# Reshaping a minibinder against a TfoX/Sxy family protein

The surface our binder covers is made of short strands and their neighboring loops, with methionine and aromatic side chains set among threonines and charged residues. It belongs to a TfoX/Sxy family protein from Paenibacillus sp.

Here is the target: MSYYDERIGAPLRDAVDRLVGDWDGVSRKRMFGCPCYSAGGKIFAIVMSDGLVLTKLPAAEAVRRGSPLPVAPFRTETKNVPSWSKFAVGPDDVAKLAAWIEEGYRAAVAETETGR

And here is the starting minibinder, 93 residues long: QFFKSENDYEEYIEIMRFMRKLIRDMALMGGEESEEARAFIRRLEKFMEMVEEAEREASEENDEEYEDEFYALAIAHAEELVKELKRVLKSSQ

In silico complex, binder last:
């Protein structure tokens, strides 16, 4: 029922861990089963079984800039979340999003510094 | 903003708490339930456990306002539960 099944999603989570784990102030927590990455308490990425959600990157911007991977707004059954980009990405392709993941991290850090 | 999420979240949580209480009361009365209904009940119980865990982690910071990501995930799970309940009710006809 959740967006994250440990058996299916753990390889992607591990790949994101390897990419961001050394960054200053990054921590990971579980929210509704999903691994969530934050800097200074502001979430910037969520791992799901079928992809990675970048919460600081609006989907329209990802499309405009030319996403290296298929991307769409995060969606639920009743809501479209255009401010979040969901990428169809597997563990071997996380590096293709590294710059974008880092942008989310820097945005989270900036929000912490401004008290947002 | 992602949602007017706090109000939506609170409404979903109150409905789910009411449903859990009702189901627990009915189970104490010893009724037989379909396998689909039992599966739904287990998912509802698991959902409420996840909510309670998240609430404990959030309250440790003395801030009752949750992050937008928390509300989004909570509402997404609640919506899936409602969809499953509708399936269970339809199959009982």
């Amino acid at each position: 029922m959740s967006y994250y099944d440990e058996r299916i999603g753990a390889p992607l989570r591990d790949a994101v861990d390897r990419l961001v784990g050394d960054w200053d102030g990054v921590s990971r927590k579980r929210m509704f089963g999903c691994p969530c990455y934050s800097a200074g308490g502001k979430i910037f990425a969520i791992v799901m079984s079928d992809g990675l959600v970048l919460t600081k990157l609006p989907a329209a911007e990802a499309v405009r800039r030319g996403s290296p991977l298929p991307v769409a707004p995060f969606r639920t059954e009743t809501k479209n979340v255009p401010s979040w980009s969901k990428f169809a990405v597997g563990p071997d392709d996380v590096a293709k999003l590294a710059a974008w993941i880092e942008e989310g991290y820097r945005a989270a850090v900036a929000e912490t510094e401004t008290g947002r | 903003q992602f949602f007017k999420s706090e109000n939506d979240y609170e409404e979903y949580i109150e409905i789910m708490r009411f449903m859990r209480k009702l189901i627990r009361d009915m189970a104490l009365m010893g009724g037989e339930e379909s396998e689909e209904a039992r599966a739904f009940i287990r998912r509802l119980e698991k959902f409420m456990e996840m909510v309670e865990e998240a609430e404990r982690e959030a309250s440790e910071e003395n801030d009752e306002e949750y992050e937008d990501e928390f509300y989004a995930l909570a509402i997404a799970h609640a919506e899936e539960l409602v969809k499953e309940l509708k399936r269970v009710l339809k199959s009982s006809q």

The binder's third helix makes most of the contacts, running past the target's Ile43, Trp84, Phe32 and Thr76. Its second helix also meets Phe32, and its first reaches the target's Lys79. Every structure and every effect on binding we discuss is a computed prediction, not a measurement. Each mutant is made from, and compared with, the best design so far, which we call the working design.

## E79G

We begin with E79G, and the mutant scores below the starting design. In the third helix, the binder's Glu79 hydrogen-bonds to the target's Thr76, Thr78 and the backbone of Glu77. Glycine has no side chain for this, and the mutant cannot be placed reliably. At this stage, the interface seems to need those bonds.

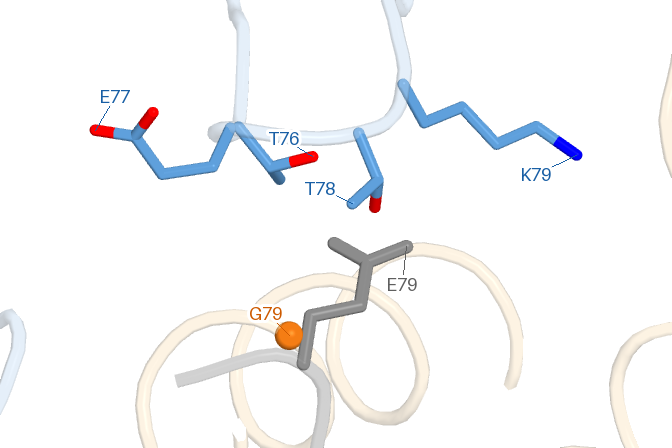
E79G beside the target's Thr76, Glu77, Thr78 and Lys79, with the old side chain gray, the new one orange and target residues blue. Only one of the repeated predictions is pictured each time, with dashes for its possible hydrogen bonds; some don't hold up in repeat predictions, and the text doesn't count them.

## E67V and A76V

With E67V and A76V, the modelled interaction gets weaker. The binder's Glu67 rests on the target's Ile43, and Ala76 on the target's Tyr3 and Thr76. Branched valine suits a helix less well than either, but with the mutant's position uncertain, we cannot blame a particular site.

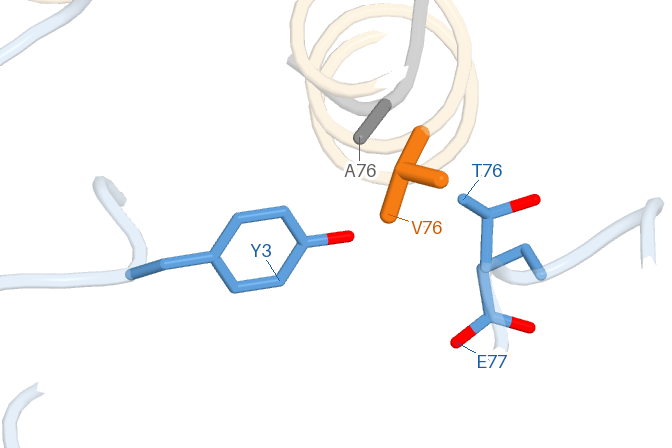
A76V, laid onto the earlier design's pose, near the target's Tyr3, Thr76 and Glu77.

## A72I

The A72I mutant is predicted to bind far more tightly. Alanine at this third-helix position touches only the target's Trp84, whereas isoleucine reaches Phe74 and Val81 as well. The larger hydrocarbon side chain probably fills a hydrophobic hollow that a methyl group leaves open.

Elsewhere, the binder's Glu11 gains a salt bridge to the target's Lys79, Ala54 meets Phe32 and Glu57 meets Lys29, although Leu73 leaves Met31 and Cys34. This becomes the working design.

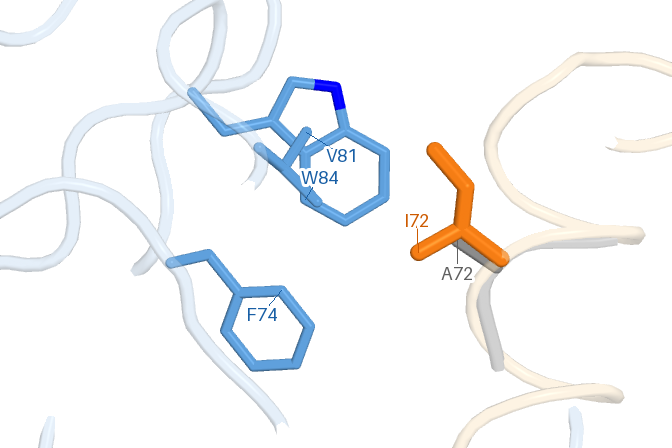
A72I with the target's Phe74, Val81 and Trp84.

## A76N and H77Y

Together, A76N and H77Y are inferior by the score. Binder residue 76 trades the target's Tyr3 for Thr76. Next door, His77 lies against Tyr3 and Phe32 and hydrogen-bonds to the Phe32 backbone, while tyrosine keeps only the Phe32 packing. The binder shifts, and its Glu11, Ala54 and Glu57 lose their new contacts. Perhaps two larger side chains fit poorly here.

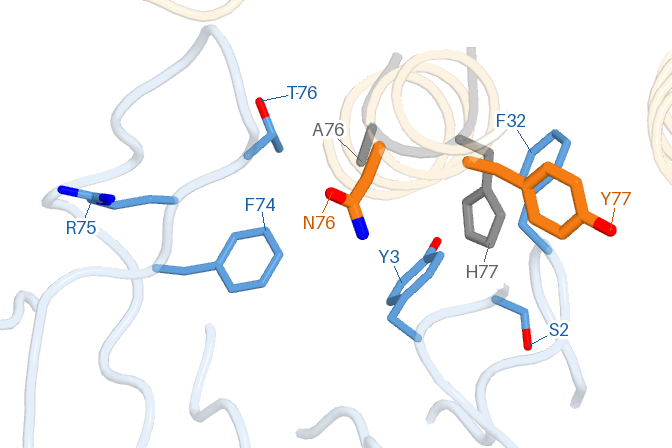
A76N and H77Y among target residues including Tyr3, Phe32 and Thr76.

## E11G and E67M

Combining E11G with E67M makes binding far less likely, by the model. The binder's Glu11 pairs with the target's Lys79. Glu67 now pairs with Lys29, touches Lys42 and Ile43, and hydrogen-bonds to the Ile43 backbone. Neither replacement holds a lasting contact, and the binder moves. Losing two charge pairs is a plausible cause, though we cannot divide the cost.

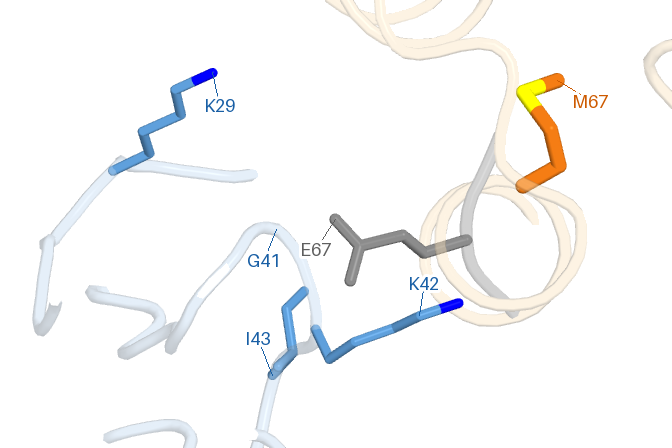
E67M near the target's Lys29, Gly41, Lys42 and Ile43.

## H77S

H77S leaves the score essentially unchanged. Serine still touches the target's Phe32, but gives up Tyr3 and the backbone hydrogen bond. Meanwhile the binder's Leu73 gains the target's Ile46, and Ala76 gains Phe74. Either the histidine's extra contacts are worth little or these gains offset them. The working design keeps histidine.

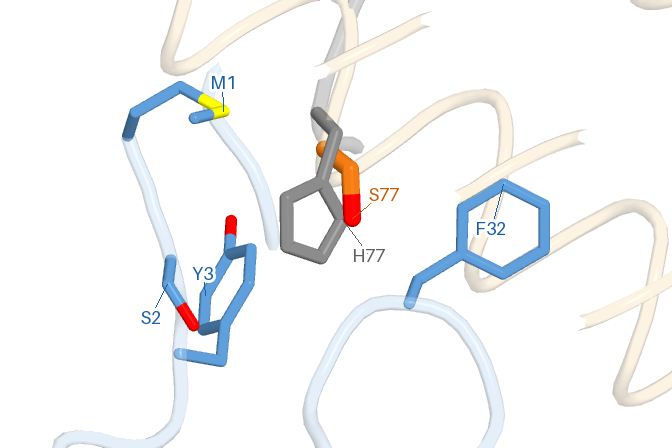
H77S with the target's Met1, Ser2, Tyr3 and Phe32.

## E61M and L73E

For E61M with L73E, predicted binding is much weaker, and no dependable pose emerges. In the second helix, the binder's Glu61 touches the target's Gly41; in the third, Leu73 sits against Phe32. Burying a carboxylate among nonpolar groups is costly, so L73E is the likelier culprit, but it is not tested alone.

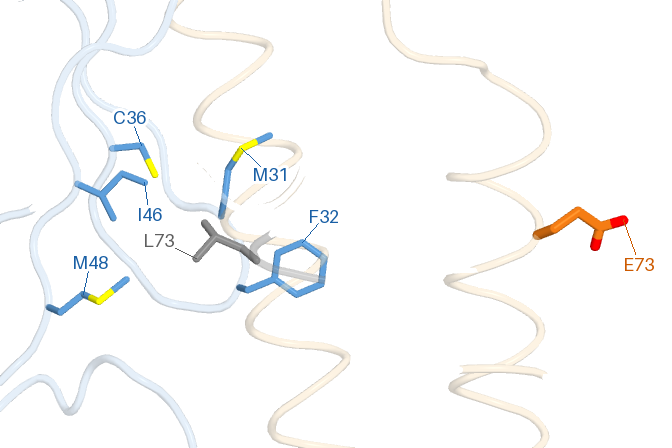
L73E, laid onto the earlier design's pose, near the target's Met31, Phe32, Cys36, Ile46 and Met48.

## E79G and E80K

Now E79G returns alongside E80K, and the modelled interaction gets stronger. Glycine again gives up the hydrogen bonds to the target's loop from Thr76 to Thr78. But where the binder's Glu80 only grazes the target's Met1 and Tyr3, lysine lies against both, probably helped by its longer hydrocarbon stem. The binder's Leu73 also gains the target's Trp84.

It is tempting to credit the lysine, since E79G alone scores lower, but that comparison predates Ile72. We carry both mutations forward.

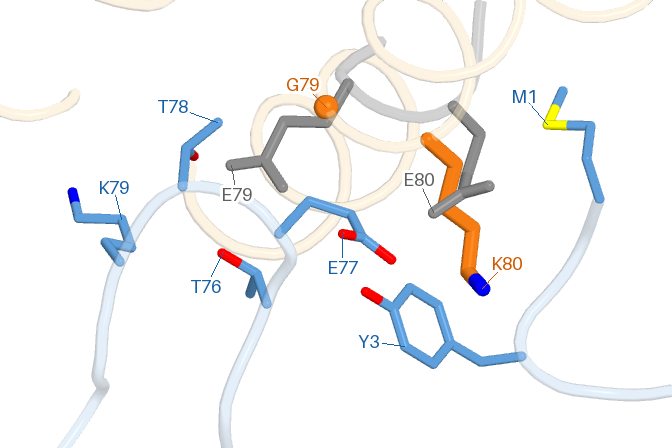
E79G and E80K with the target's Met1, Tyr3 and the stretch from Thr76 to Lys79.

## E67K and A74G

The mutant with E67K and A74G scores below the working design. The binder's Glu67 pairs with the target's Lys29 and touches Ile43; lysine, which Lys29 would tend to repel, finds no stable partner. Glycine at binder position 74 removes the methyl group resting on Phe32 and may loosen the helix. Either could explain the drop.

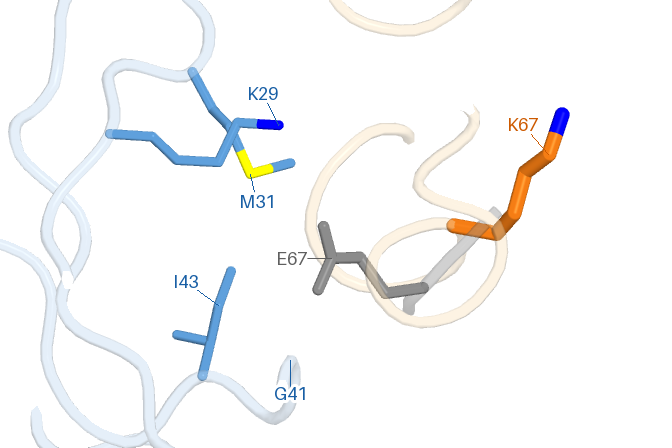
E67K near the target's Lys29, Met31, Gly41 and Ile43.

## R43L and E67N

R43L plus E67N is predicted to bind more weakly. Binder position 43, in the second helix, only brushes the target's Met1 with either side chain. The visible change is at 67, where shorter, neutral asparagine swaps the Lys29 salt bridge and Ile43 contact for a hydrogen bond to the target's Gly41 backbone. That may be a poor exchange, although an effect of the leucine remains possible.

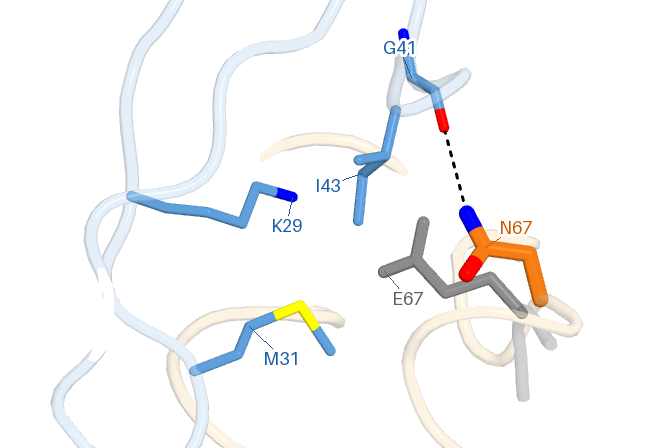
E67N near the target's Lys29, Met31, Gly41 and Ile43.

## D8N

On its own, D8N weakens the modelled interaction. In the first helix, the binder's Asp8 forms a salt bridge with the target's Lys79. Asparagine has nearly the same shape and still hydrogen-bonds to that lysine, which suggests that the charge itself matters. The binder's Glu57 also loses hold of the target's Lys29.

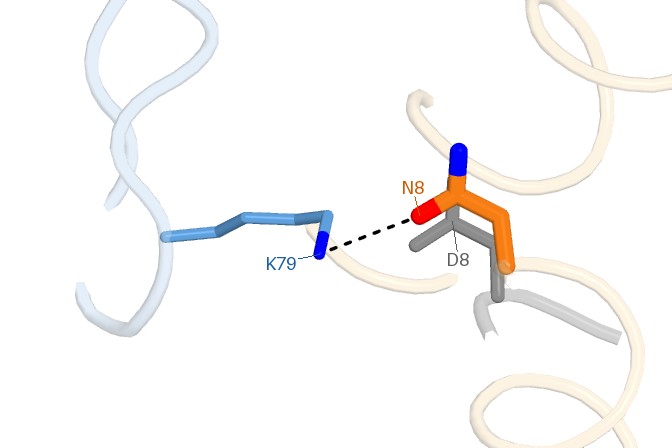
D8N facing the target's Lys79.

## E57D and E69Q

The pair E57D and E69Q is superior by the score. In the second helix, the shorter Asp57 all but loses the target's Lys29. In the third, Gln69 keeps the glutamate's contacts with the target's Ile43 and Trp84, but hydrogen-bonds to the Ile43 backbone in place of Thr55. A neutral amide can donate to a backbone carbonyl and may be easier to bury here.

The binder also shifts: its Phe47 meets the target's Phe32 and Asp63 pairs with Lys42, while Glu67 loses its salt bridge to Lys29. Neither mutation can take sole credit, and both join the working design.

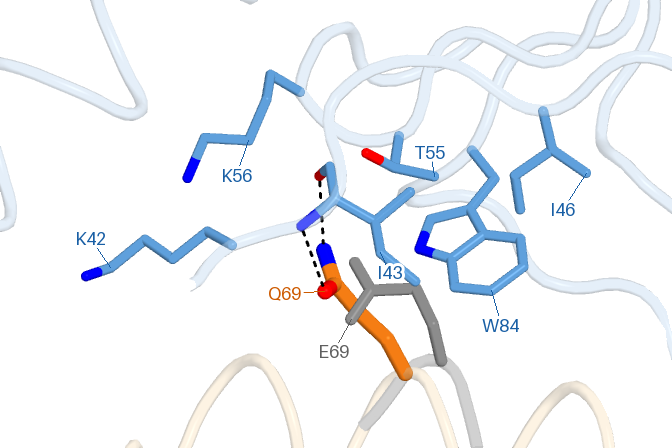
E69Q among target residues including Ile43, Thr55 and Trp84.

## E65A and K80R

With E65A and K80R, the mutant scores far below the working design. The binder's Glu65 pairs with the target's Lys56, though it also sits near the like-charged Glu111; alanine retains only a contact with Lys42. The binder's Lys80 by now touches the target's Met1, Ser2 and Tyr3 and pairs with Glu77. Arginine keeps Tyr3 and that pairing, and bonds to the Ser2 backbone, but leaves Met1. The lost Lys56 bridge, the bulkier arginine, or both may be responsible.

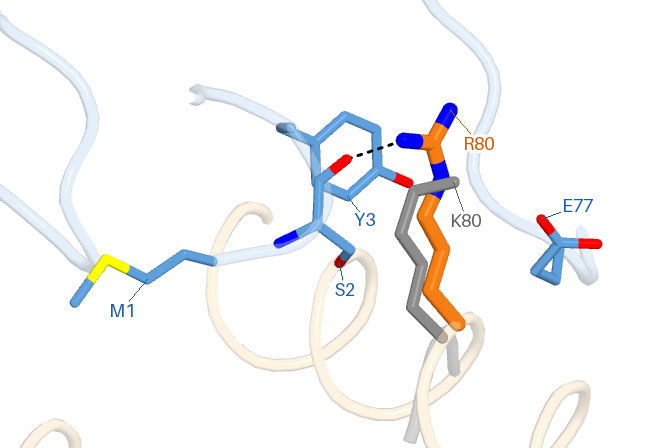
K80R with the target's Met1, Ser2, Tyr3 and Glu77.

## F40Y and H77S

F40Y with H77S is predicted to bind about as well as the working design. Binder position 40, in the second helix, has no persistent target contact before or after. Ser77 again keeps the target's Phe32 while dropping Tyr3 and the backbone bond, and the binder's Lys80 loses its bridge to the target's Glu77. The histidine again looks replaceable, but we keep neither mutation.

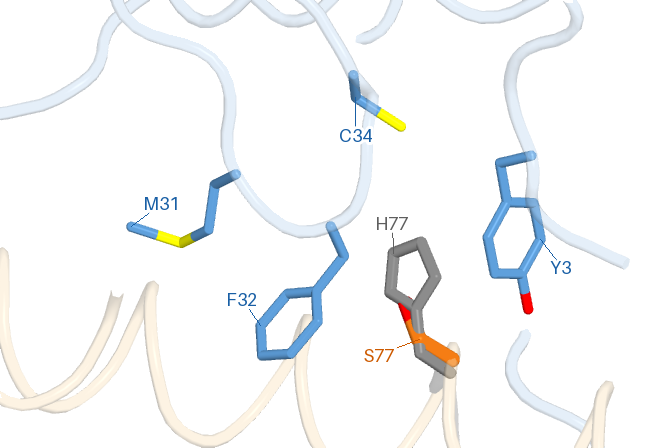
H77S with the target's Tyr3, Met31, Phe32 and Cys34.

## F47I and E84D

When F47I accompanies E84D, the modelled interaction gets much weaker. The binder's Phe47 leans on the target's Phe32, and the smaller isoleucine falls out of contact. The binder's Ala54 and Asp63 also lose packing on Met31 and Lys42, respectively. Asp84, near the end of the third helix, gains a hydrogen bond to the target's Met1 backbone, which glutamate hardly reaches. The lost aromatic contact is the more natural explanation, though it is not isolated.

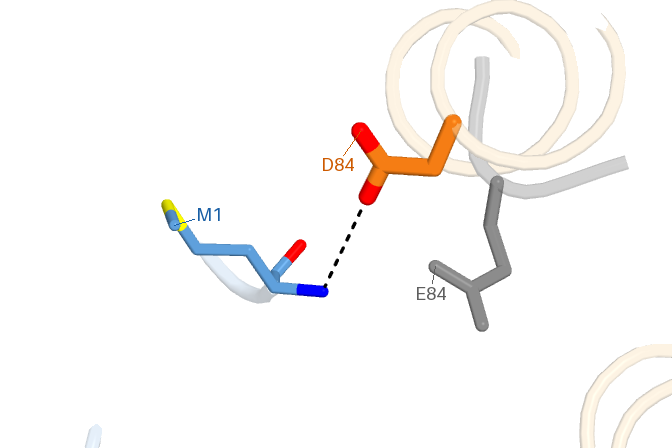
E84D beside the target's Met1.

## F70I and K83R

F70I and K83R together score about level with the working design. The binder's Phe70 touches the target's Met31 and Phe32, while isoleucine keeps only Met31. Arg83 preserves lysine's salt bridge to the target's Glu77. Several other contacts with Met31 disappear, perhaps offset by the binder's Glu61 reaching Gly41 and Ile75 reaching Thr76. Neither mutation is kept.

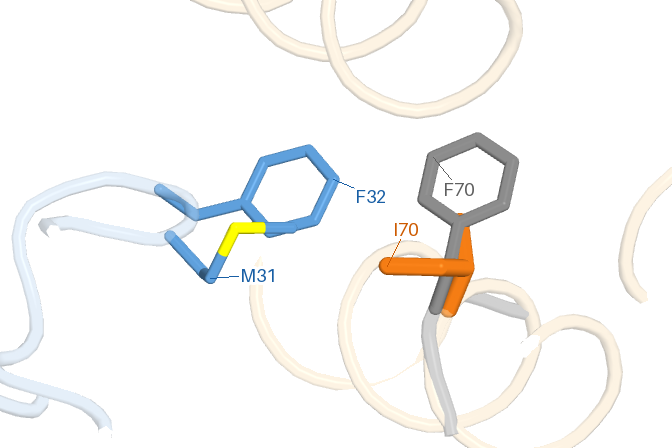
F70I with the target's Met31 and Phe32.

## What the target asks of a binder

The best design carries E57D, E69Q, A72I, E79G and E80K. It scores far above the start, and its interface is predicted with confidence.

Its sequence is: QFFKSENDYEEYIEIMRFMRKLIRDMALMGGEESEEARAFIRRLEKFMEMVEEAERDASEENDEEYEDQFYILAIAHAGKLVKELKRVLKSSQ

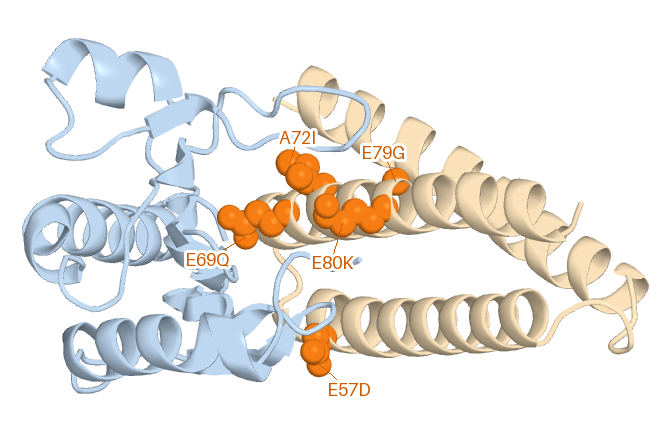
The whole final complex, with the target pale blue, the binder pale orange and side chains that differ from the start as orange spheres.

The predictions favor a nonpolar center. The clearest evidence is at binder position 72, where isoleucine against the target's Val81 and Trp84 does far better than alanine. The target's Met31 and Phe32 are covered by the binder's Phe47, Met50, Val51, Ala54, Tyr66, Phe70, Leu73 and Ala74. Paired mutations suggest keeping the ring at 47 and a small residue at 76, and avoiding charge at 73 or glycine at 74. There is more latitude at 70, which tolerates isoleucine, and at 77, which tolerates serine.

Around that center, the predictions favor complementary charges. The binder's Asp8 and Glu11 face the target's Lys79, Asp63 faces Lys42 and Glu65 faces Lys56, with the charge best supported at 8. Lys80 and a basic residue at 83 face the target's Glu77, and Lys80 also covers the target's N-terminus. Neutral Gln69, adopted with Asp57, suits the Ile43 backbone.

Finally, the predictions discourage replacing the binder's Glu67, though every such mutant carries a second mutation and the best design does without its salt bridge. They also discourage stripping the hydrogen bonds at binder position 79 without new contacts elsewhere.